Side-chain swaps in a nanobody against chloramphenicol resistance protein

The target is chloramphenicol resistance protein, or possibly one domain of it: MTVSESVIRWLKGFDASRLKTVNTDMLTADVKSYALIKEPVQNVQSFLSGRKIITDHFTLMARLSSKTDSTRIGNSGFGEALADWIGVQNAAGNYPAVEDAKVQEISVTTPFYLGKSEENDSLYQMTVAIKYMKEN

The starting binder is a 118-residue nanobody: QVQLVESGGGLVQAGGSLRLSCAASGFTSGTPEGAWFRRAPGKEREFVAAIHLYAGITIYTDSVKGRFTISRDHAKNTVSLQMNSLRPEDTAVYYCATYSRSRKKLYWGQGTRVTVSA

Modelled complex:
């Protein structure tokens, strides 16, 4: 199971009904669709023991209705609650289960925001970093 | 400094109900979320429920969905957890918590014990 799949599974703890389908690396055209896109940059710190500390970066994208001001306010509230939920879980030591690794931190690096606006829907974005240790 | 005080714990028979309350004092701005965690004997503390204080969004761990309800009373500055249809596996010390985004830390209450007898 990939790190992306582990993060997606973990995010469903926030709201499984809204996040029931989260695609990897591709966002569909459907309203209320979500994707977790792995960013190409990966930070790796290697140790003489063979231990590595790896930081992966992801963008969570959402295509959400944005027809009305009340809908846009609701989208912002969803984003704030998700970011805070991630913070709560991280502070409590509740992490995604990554195979053959010990997760040390998961954090929101860019809060949920309106990326692109279209006629009836909009693309919202949040970026997340996960730091984990692999033993050799 | 945020200080949190839980109340409402006790002994109850399976199928019964309890309402926990968490009163906050020594407030800081930027604590947007109230949460409940629990620790069963011999186990690690686990997330139970959270409410985002401004958005009103509620979040529950799967094992309590449909049985527990988290709510906020703005006038009393309290966060409550209504626990219905209690089961022996709900036996734990329940902790109120709030999250500080700026400090990236949780502030914890001292806990209130809930015991659910068969």
């Amino acid at each position: 199971m990939t790190v992306s799949e582990s993060v997606i599974r973990w995010l469903k703890g926030f709201d499984a009904s809204r996040l029931k389908t989260v695609n990897t690396d591709m966002l569909t055209a459907d309203v209320k669709s979500y994707a977790l896109i792995k960013e190409p940059v990966q930070n790796v710190q290697s140790f003489l023991s063979g231990r590595k500390i790896i930081t992966d970066h992801f963008t969570l994208m959402a295509r959400l209705s944005s027809k009305t001001d009340s809908t846009r306010i609701g989208n912002s509230g969803f984003g704030e609650a998700l970011a805070d939920w991630i913070g709560v879980q991280n502070a409590a030591g509740n992490y995604p289960a990554v195979e053959d690794a010990k997760v040390q931190e998961i954090s929101v690096t860019t809060p949920f925001y309106l990326g692109k606006s279209e006629e009836n829907d909009s693309l919202y974005q949040m970026t997340v970093a996960i730091k984990y240790m692999k033993e050799n | 400094q945020v200080q949190l005080v839980e109340s409402g714990g006790g002994l109850v028979q399976a199928g019964g109900s309890l309402r926990l309350s968490c009163a906050a004092s020594g407030f800081t701005s930027g604590t947007p979320e109230g949460a409940w965690f629990r620790r069963a004997p011999g186990k690690e503390r686990e997330f139970v429920a959270a409410i985002h204080l401004y958005a009103g969004i509620t979040i529950y761990t799967d094992s309590v969905k449909g049985r527990f309800t988290i709510s906020r009373d703005h006038a009393k500055n309290t966060v409550s957890l209504q626990m219905n249809s209690l089961r022996p596996e709900d036996t734990a010390v329940y902790y109120c918590a709030t999250y500080s985004r700026s400090r990236k830390k949780l502030y914890w209450g001292q806990g209130t014990r809930v015991t659910v007898s068969a």

The site is mostly helical. On the target, Phe14, Phe78 and Trp85 offer aromatic surface, Glu80 and Asp84 carry negative charge, and Val88, Ala91 and Ala92 form a small nonpolar patch. The nanobody's CDR2 meets the aromatic residues, CDR3 and framework Phe37 cover the nonpolar patch, and all three CDRs approach target Asp84. Numbering runs sequentially along each chain and follows no antibody scheme.

Every structure and binding outcome here is a computational prediction, not a measurement. Each trial alters the best nanobody so far, called the reference, and is compared with it.

1. For predicted binding, phenylalanine in place of Ile59 is very harmful. In the starting design, this CDR2 isoleucine rests against target Phe14 and Trp85. An aromatic ring might seem a natural partner for those two, but the variant cannot be placed on the target with confidence. The likely explanation is that the space is too tight for a ring, and Ile59 stays.

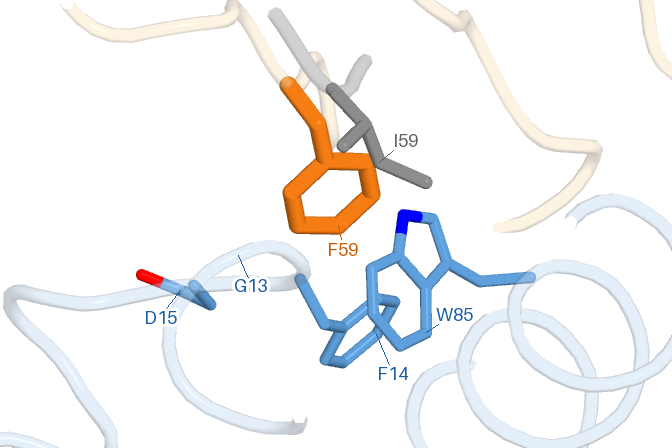
Phenylalanine in place of Ile59 near target Phe14 and Trp85, with the old side chain gray, the new one orange and target residues blue. Each close-up shows one of several predicted models, with close polar atoms joined by dashes; the text goes by what most predictions agree on, which may be fewer bonds.

2. Computed against the reference, leucine in place of Ile57 comes out negative for binding. The isoleucine, also in CDR2, lies against target Phe78 and Ala81. Leucine keeps Ala81 but trades Phe78 for Phe14. The two side chains are equal in size and similarly nonpolar, so the position of the branch probably matters to the fit.

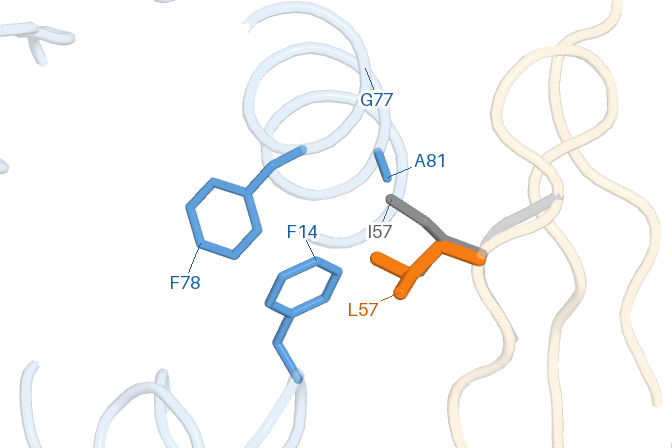
Leucine in place of Ile57, beside target Phe14, Phe78 and Ala81.

3. Basically, threonine in place of Glu33 pushes predicted binding upward. The CDR1 glutamate holds a negative charge close to another on target Asp84, whereas threonine forms a hydrogen bond with that aspartate. The gain plausibly comes from both relieving the repulsion and giving the carboxylate a partner. This variant becomes the reference.

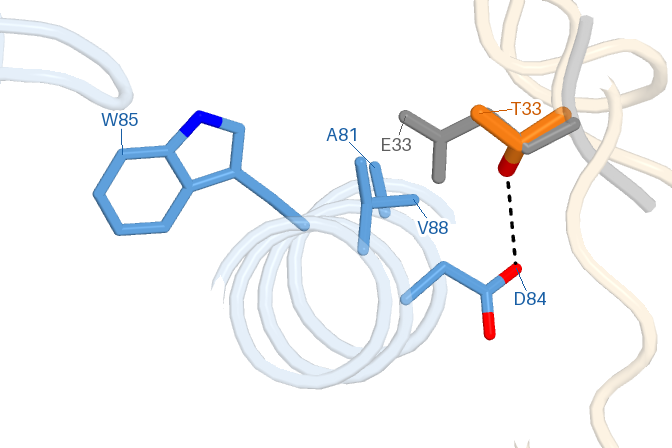
Threonine in place of Glu33, with target Ala81, Asp84, Trp85 and Val88.

4. Arginine in place of Ile57, together with threonine in place of Arg101, is very harmful to modelled binding. In the reference, Ile57 now touches target Phe14 as well as Phe78 and Ala81, and Arg101 in CDR3 forms a salt bridge with target Asp84. No reliable complex emerges for the variant. Putting a charge on nonpolar surface could be responsible, as could removing the salt bridge.

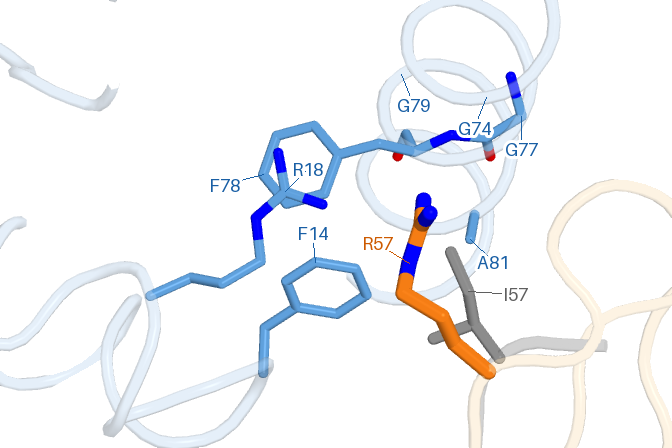
Arginine in place of Ile57, laid onto the earlier design's pose near target Phe14, Arg18, Phe78 and Ala81.

5. With tyrosine in place of His52 and tyrosine in place of Leu106, the computed outcome is strongly negative for binding. His52 in CDR2 sits against target Glu80, Ala81 and Asp84 and hydrogen bonds to the last, while Leu106 in CDR3 covers target Val88, Ala91 and Ala92. The variant finds no convincing position. Both swaps add bulk against the helix, so crowding is a reasonable guess, though neither can be singled out.

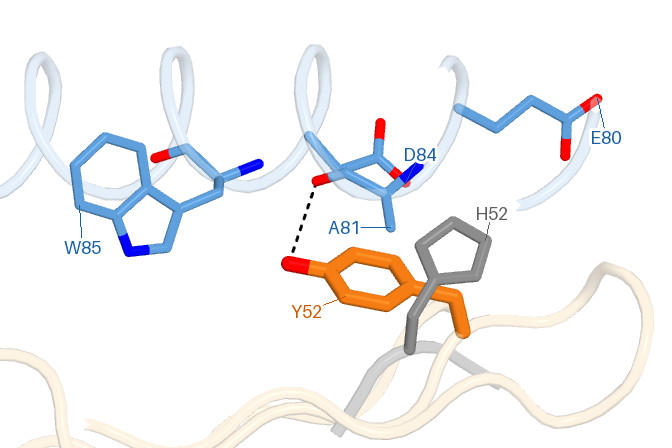
Tyrosine in place of His52, facing target Glu80, Ala81, Asp84 and Trp85.

6. Phenylalanine in place of Ile57 pushes expected binding downward. The ring retains target Phe78 and Ala81 and reaches Gly77, but gives up Phe14. As with leucine, the replacement touches only one of the two target phenylalanines, which suggests that shape counts here as well as nonpolar character. Ile57 is kept.

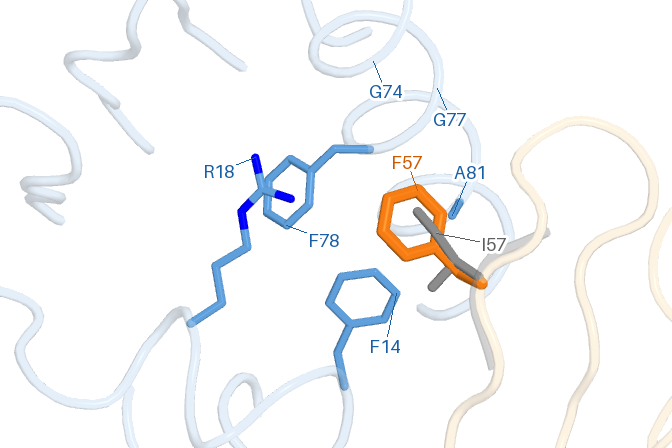
Phenylalanine in place of Ile57, among target Phe14, Gly77, Phe78 and Ala81.

7. For predicted binding, leucine in place of Ile59 plus tyrosine in place of Arg101 is severely damaging. The original residues supply packing against target Phe14 and Trp85 and the salt bridge to target Asp84, and the variant has no trustworthy docked arrangement. Tyrosine cannot replace the positive charge, and leucine may fit the aromatic surface differently, but this trial does not separate the two effects.

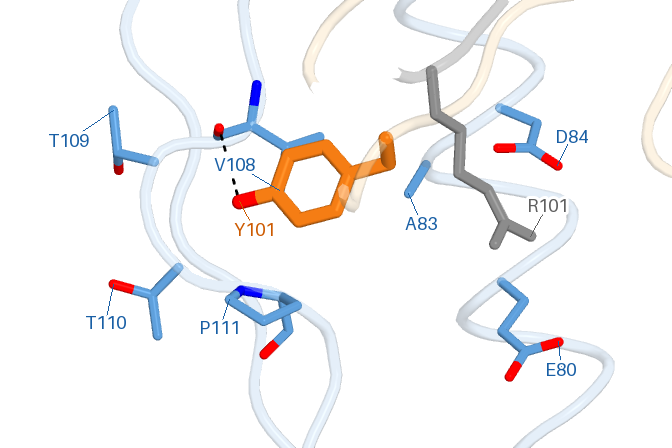
Tyrosine in place of Arg101, near target Glu80, Ala83, Asp84, Val108 and Pro111.

8. Computed against the reference, tyrosine in place of His52 with phenylalanine in place of Ile59 is strongly negative for binding. These swaps enlarge two CDR2 residues, one facing target Glu80, Ala81 and Asp84 and the other target Phe14 and Trp85. The nanobody's placement becomes uncertain. Phe59 alone has that effect in trial 1, so the result says little about Tyr52.

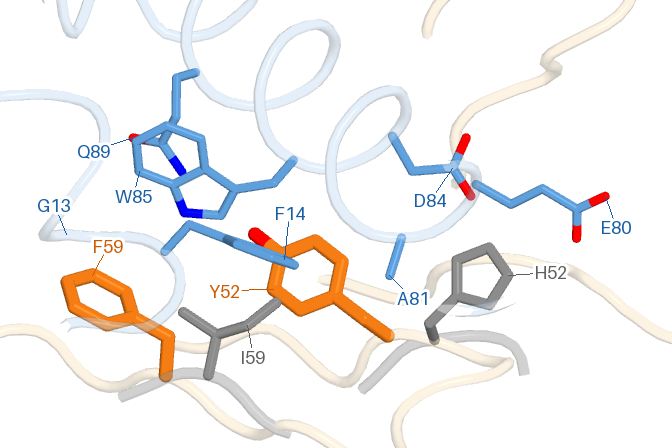
Tyrosine in place of His52 and phenylalanine in place of Ile59, with target Phe14, Glu80, Asp84 and Trp85.

9. Lysine in place of Arg101 and histidine in place of Leu106 together push modelled binding sharply downward. There is no dependable complex to inspect. Lysine keeps the charge but has less reach and fewer hydrogen-bond donors to offer target Asp84. Histidine brings a polar ring to where leucine covers target Val88, Ala91 and Ala92. Either could account for the loss.

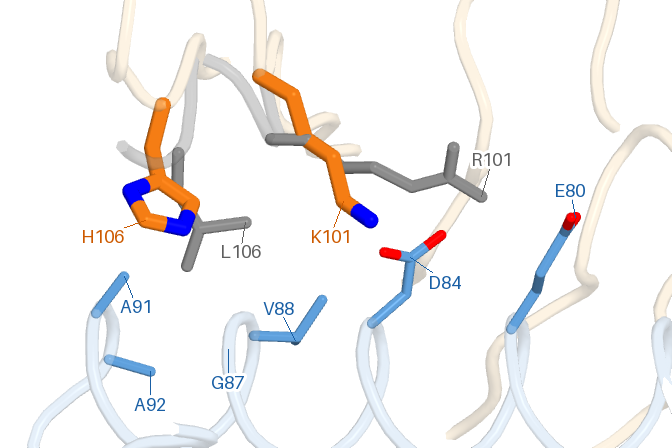
Lysine in place of Arg101 and histidine in place of Leu106, laid onto the earlier design's pose by target Glu80, Asp84, Val88 and Ala91.

10. Asparagine in place of His52 is harmful to predicted binding. It preserves the hydrogen bond to target Asp84 but loses the ring's packing against Glu80, Ala81 and Asp84. Elsewhere, nanobody Trp108 gains a contact with target Ala92, which does not make up the difference. Histidine appears to contribute through the surface it covers as well as its polarity, and it stays.

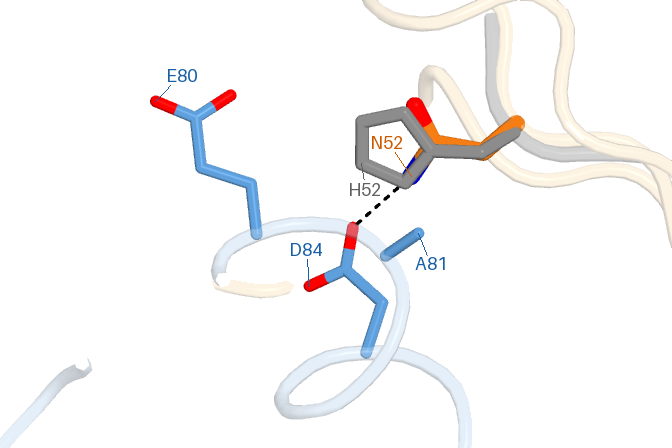
Asparagine in place of His52, opposite target Glu80, Ala81 and Asp84.

11. With leucine in place of Pro32, the computed outcome is flat for binding. Both the CDR1 proline and its replacement only graze target Asp84. A larger nonpolar side chain seems to find little to use at this edge of the interface, and the reference is unchanged.

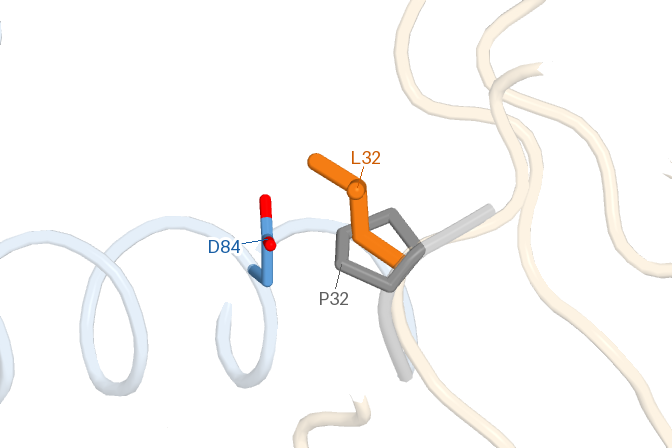
Leucine in place of Pro32, near target Asp84.

12. Basically, isoleucine in place of Gly34 pushes predicted binding upward. Neither residue at this CDR1 position makes a lasting contact with the target. Neighbouring Thr33 gains packing against target Asp84, while nanobody His52 loses both its packing and its hydrogen bond there. These shifts do not clearly explain the gain, although replacing a flexible glycine may steady the loop or fill space within the nanobody. Ile34 joins Thr33 in the reference.

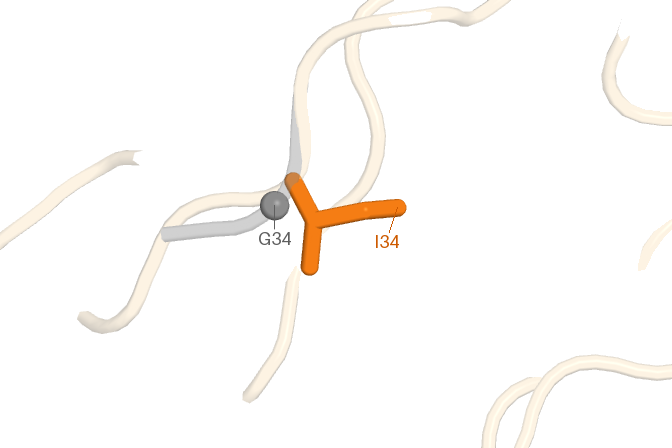
Isoleucine in place of Gly34, with no target residue close enough to be drawn.

13. Asparagine in place of His52, now on the Ile34 reference, is very harmful to modelled binding. Here the histidine hydrogen bonds to target Glu80 and lies against Glu80 and Ala81. Asparagine keeps Ala81 and bonds to Asp84, but loses Glu80. The penalty is larger than in trial 10, perhaps because the swap now removes a hydrogen bond to Glu80 along with the packing.

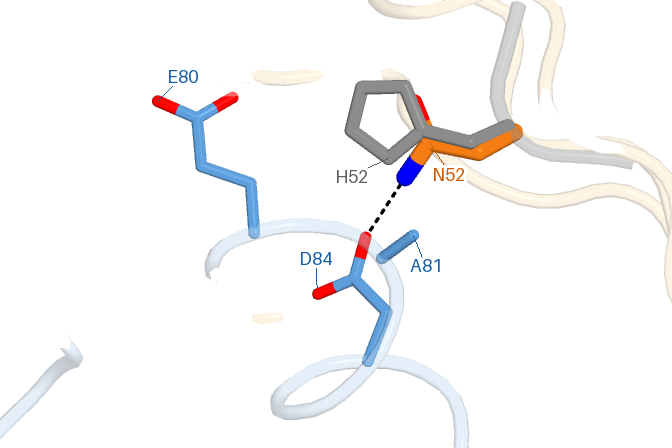
Asparagine in place of His52, alongside target Glu80, Ala81 and Asp84.

14. Computed against the reference, tyrosine in place of Arg101 is strongly negative for binding. The arginine by now forms salt bridges with both target Glu80 and Asp84 and also leans on Asp84. Tyrosine merely brushes target Ala83, Asp84, Val108 and Pro111. Made alone, this swap points to the importance of the charge pairing, and suggests that it could have been enough to cause the loss in trial 7.

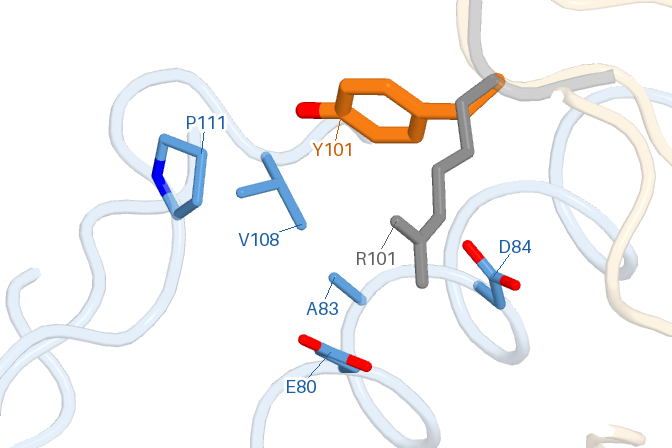
Tyrosine in place of Arg101, with target Glu80, Ala83, Asp84, Val108 and Pro111.

15. Glutamine in place of Pro32 and valine in place of Ile59 together push expected binding upward. Gln32 lightly touches target Glu80 and Asp84, where proline skims only Asp84. Val59 keeps the contacts with target Phe14 and Trp85, using the same branching as isoleucine with one carbon fewer. The benefit could come from a polar residue at the edge, an easier fit at position 59, or both. Both swaps enter the reference.

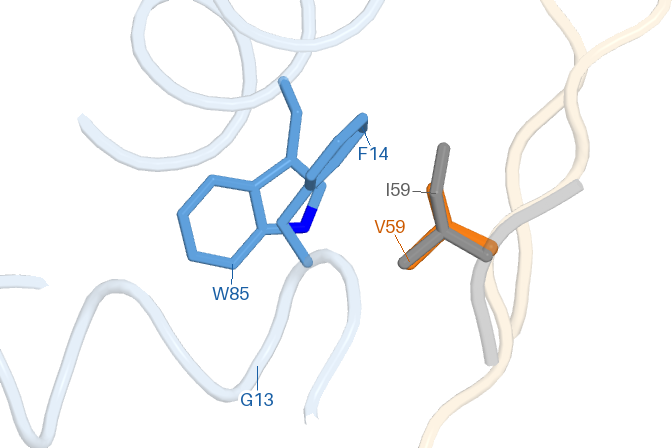
Valine in place of Ile59, next to target Gly13, Phe14 and Trp85.

16. For predicted binding, arginine in place of Thr33 with arginine in place of Lys105 is very harmful. Thr33 nestles against target Asp84 and hydrogen bonds to it, while Lys105 in CDR3 hardly reaches target Ala91. The variant yields no credible binding mode. Arginine near an aspartate sounds attractive, but it may be too long for the space threonine occupies. The swap at 105 cannot be excluded as a cause.

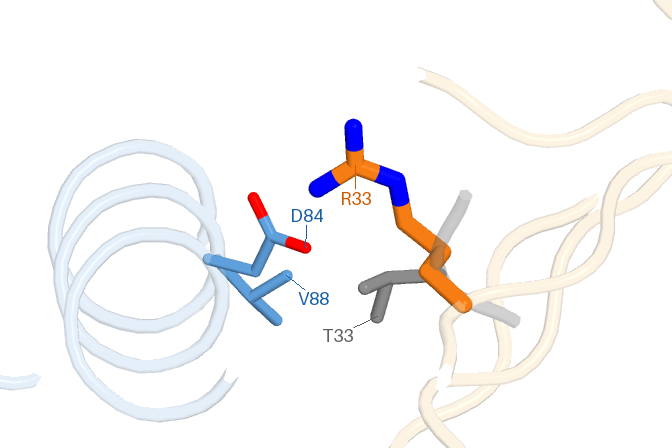
Arginine in place of Thr33, near target Asp84 and Val88.

17. With leucine in place of Tyr99, computed binding is about level with the reference. Either CDR3 side chain lies against target Asp84, Gly87 and Val88, so the aromatic ring does not seem essential for covering that surface. Nanobody Lys104 also gains a salt bridge to target Glu105, without a net improvement. The reference keeps Tyr99.

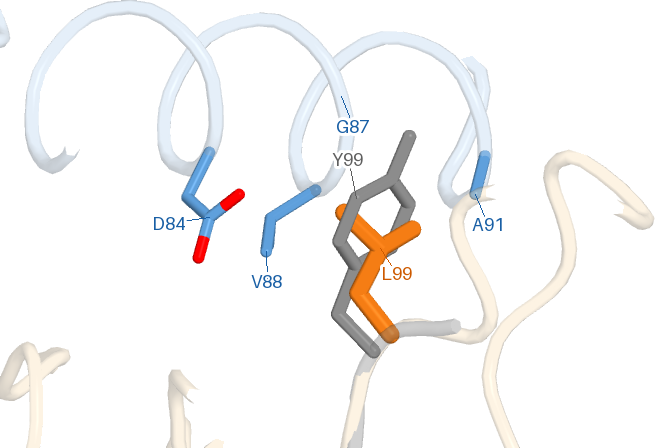
Leucine in place of Tyr99, over target Asp84, Gly87, Val88 and Ala91.

18. Glutamate in place of His52 plus serine in place of Leu106 pushes predicted binding far downward. In this reference, His52 contacts target Glu80, Ala81 and Asp84, and Leu106 still covers target Val88, Ala91 and Ala92. The variant cannot be docked reliably. Glutamate would add negative charge beside two acids and serine would remove nonpolar coverage, so both are plausible causes.

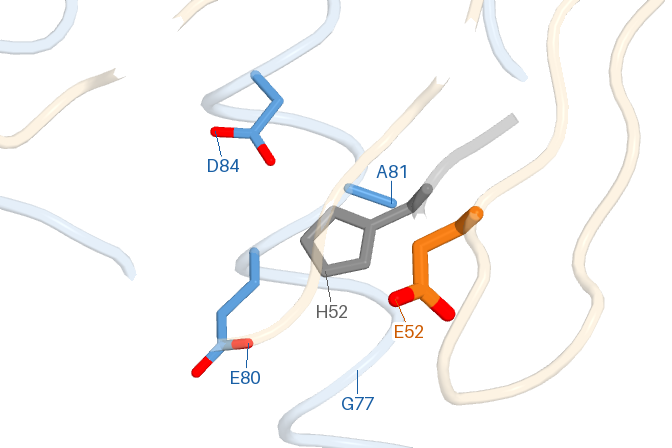
Glutamate in place of His52, beside target Gly77, Glu80, Ala81 and Asp84.

The best design overall is the one from trial 15, carrying Gln32, Thr33, Ile34 and Val59. Its interface is modelled with confidence, and it ranks far above the start in predicted binding.

Its sequence is: QVQLVESGGGLVQAGGSLRLSCAASGFTSGTQTIAWFRRAPGKEREFVAAIHLYAGITVYTDSVKGRFTISRDHAKNTVSLQMNSLRPEDTAVYYCATYSRSRKKLYWGQGTRVTVSA

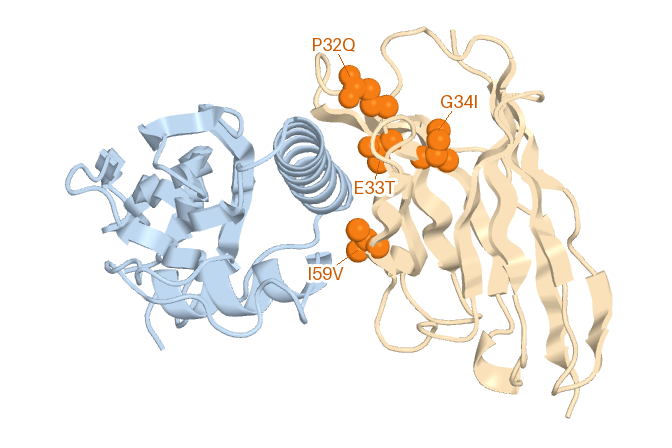
The whole final complex, with the target pale blue, the nanobody pale orange and the side chains that differ from the start as orange spheres.

So what does this target want? Around its Glu80 and Asp84, the predictions favor arginine at nanobody position 101 to pair with both acids, histidine at 52 to lie against the helix, and a small, neutral hydrogen-bonding residue, threonine, at 33. They disfavor glutamate at 33, asparagine at 52 and tyrosine at 101.

On the target's aromatic surface, they favor compact nonpolar side chains that branch close to the backbone. Isoleucine at 57 reaches target Phe14, Phe78 and Ala81 and outranks both leucine and phenylalanine, with nanobody Ala55 resting on target Gly77 nearby. Valine or isoleucine suits position 59, against target Phe14 and Trp85, whereas phenylalanine there is best avoided.

Around target Val88, the best model uses framework Phe37 and Phe47 together with Tyr99 and Leu106. Leucine does about as well as tyrosine at 99. Keeping leucine at 106 is the cautious choice, although its replacements all come paired with other swaps. Outside the main contacts, position 32 tolerates several side chains and isoleucine is preferred to glycine at 34. Overall, the predictions favor keeping the arginine's salt bridges, keeping acidic side chains away from target Asp84, and avoiding extra bulk where CDR2 already meets the target.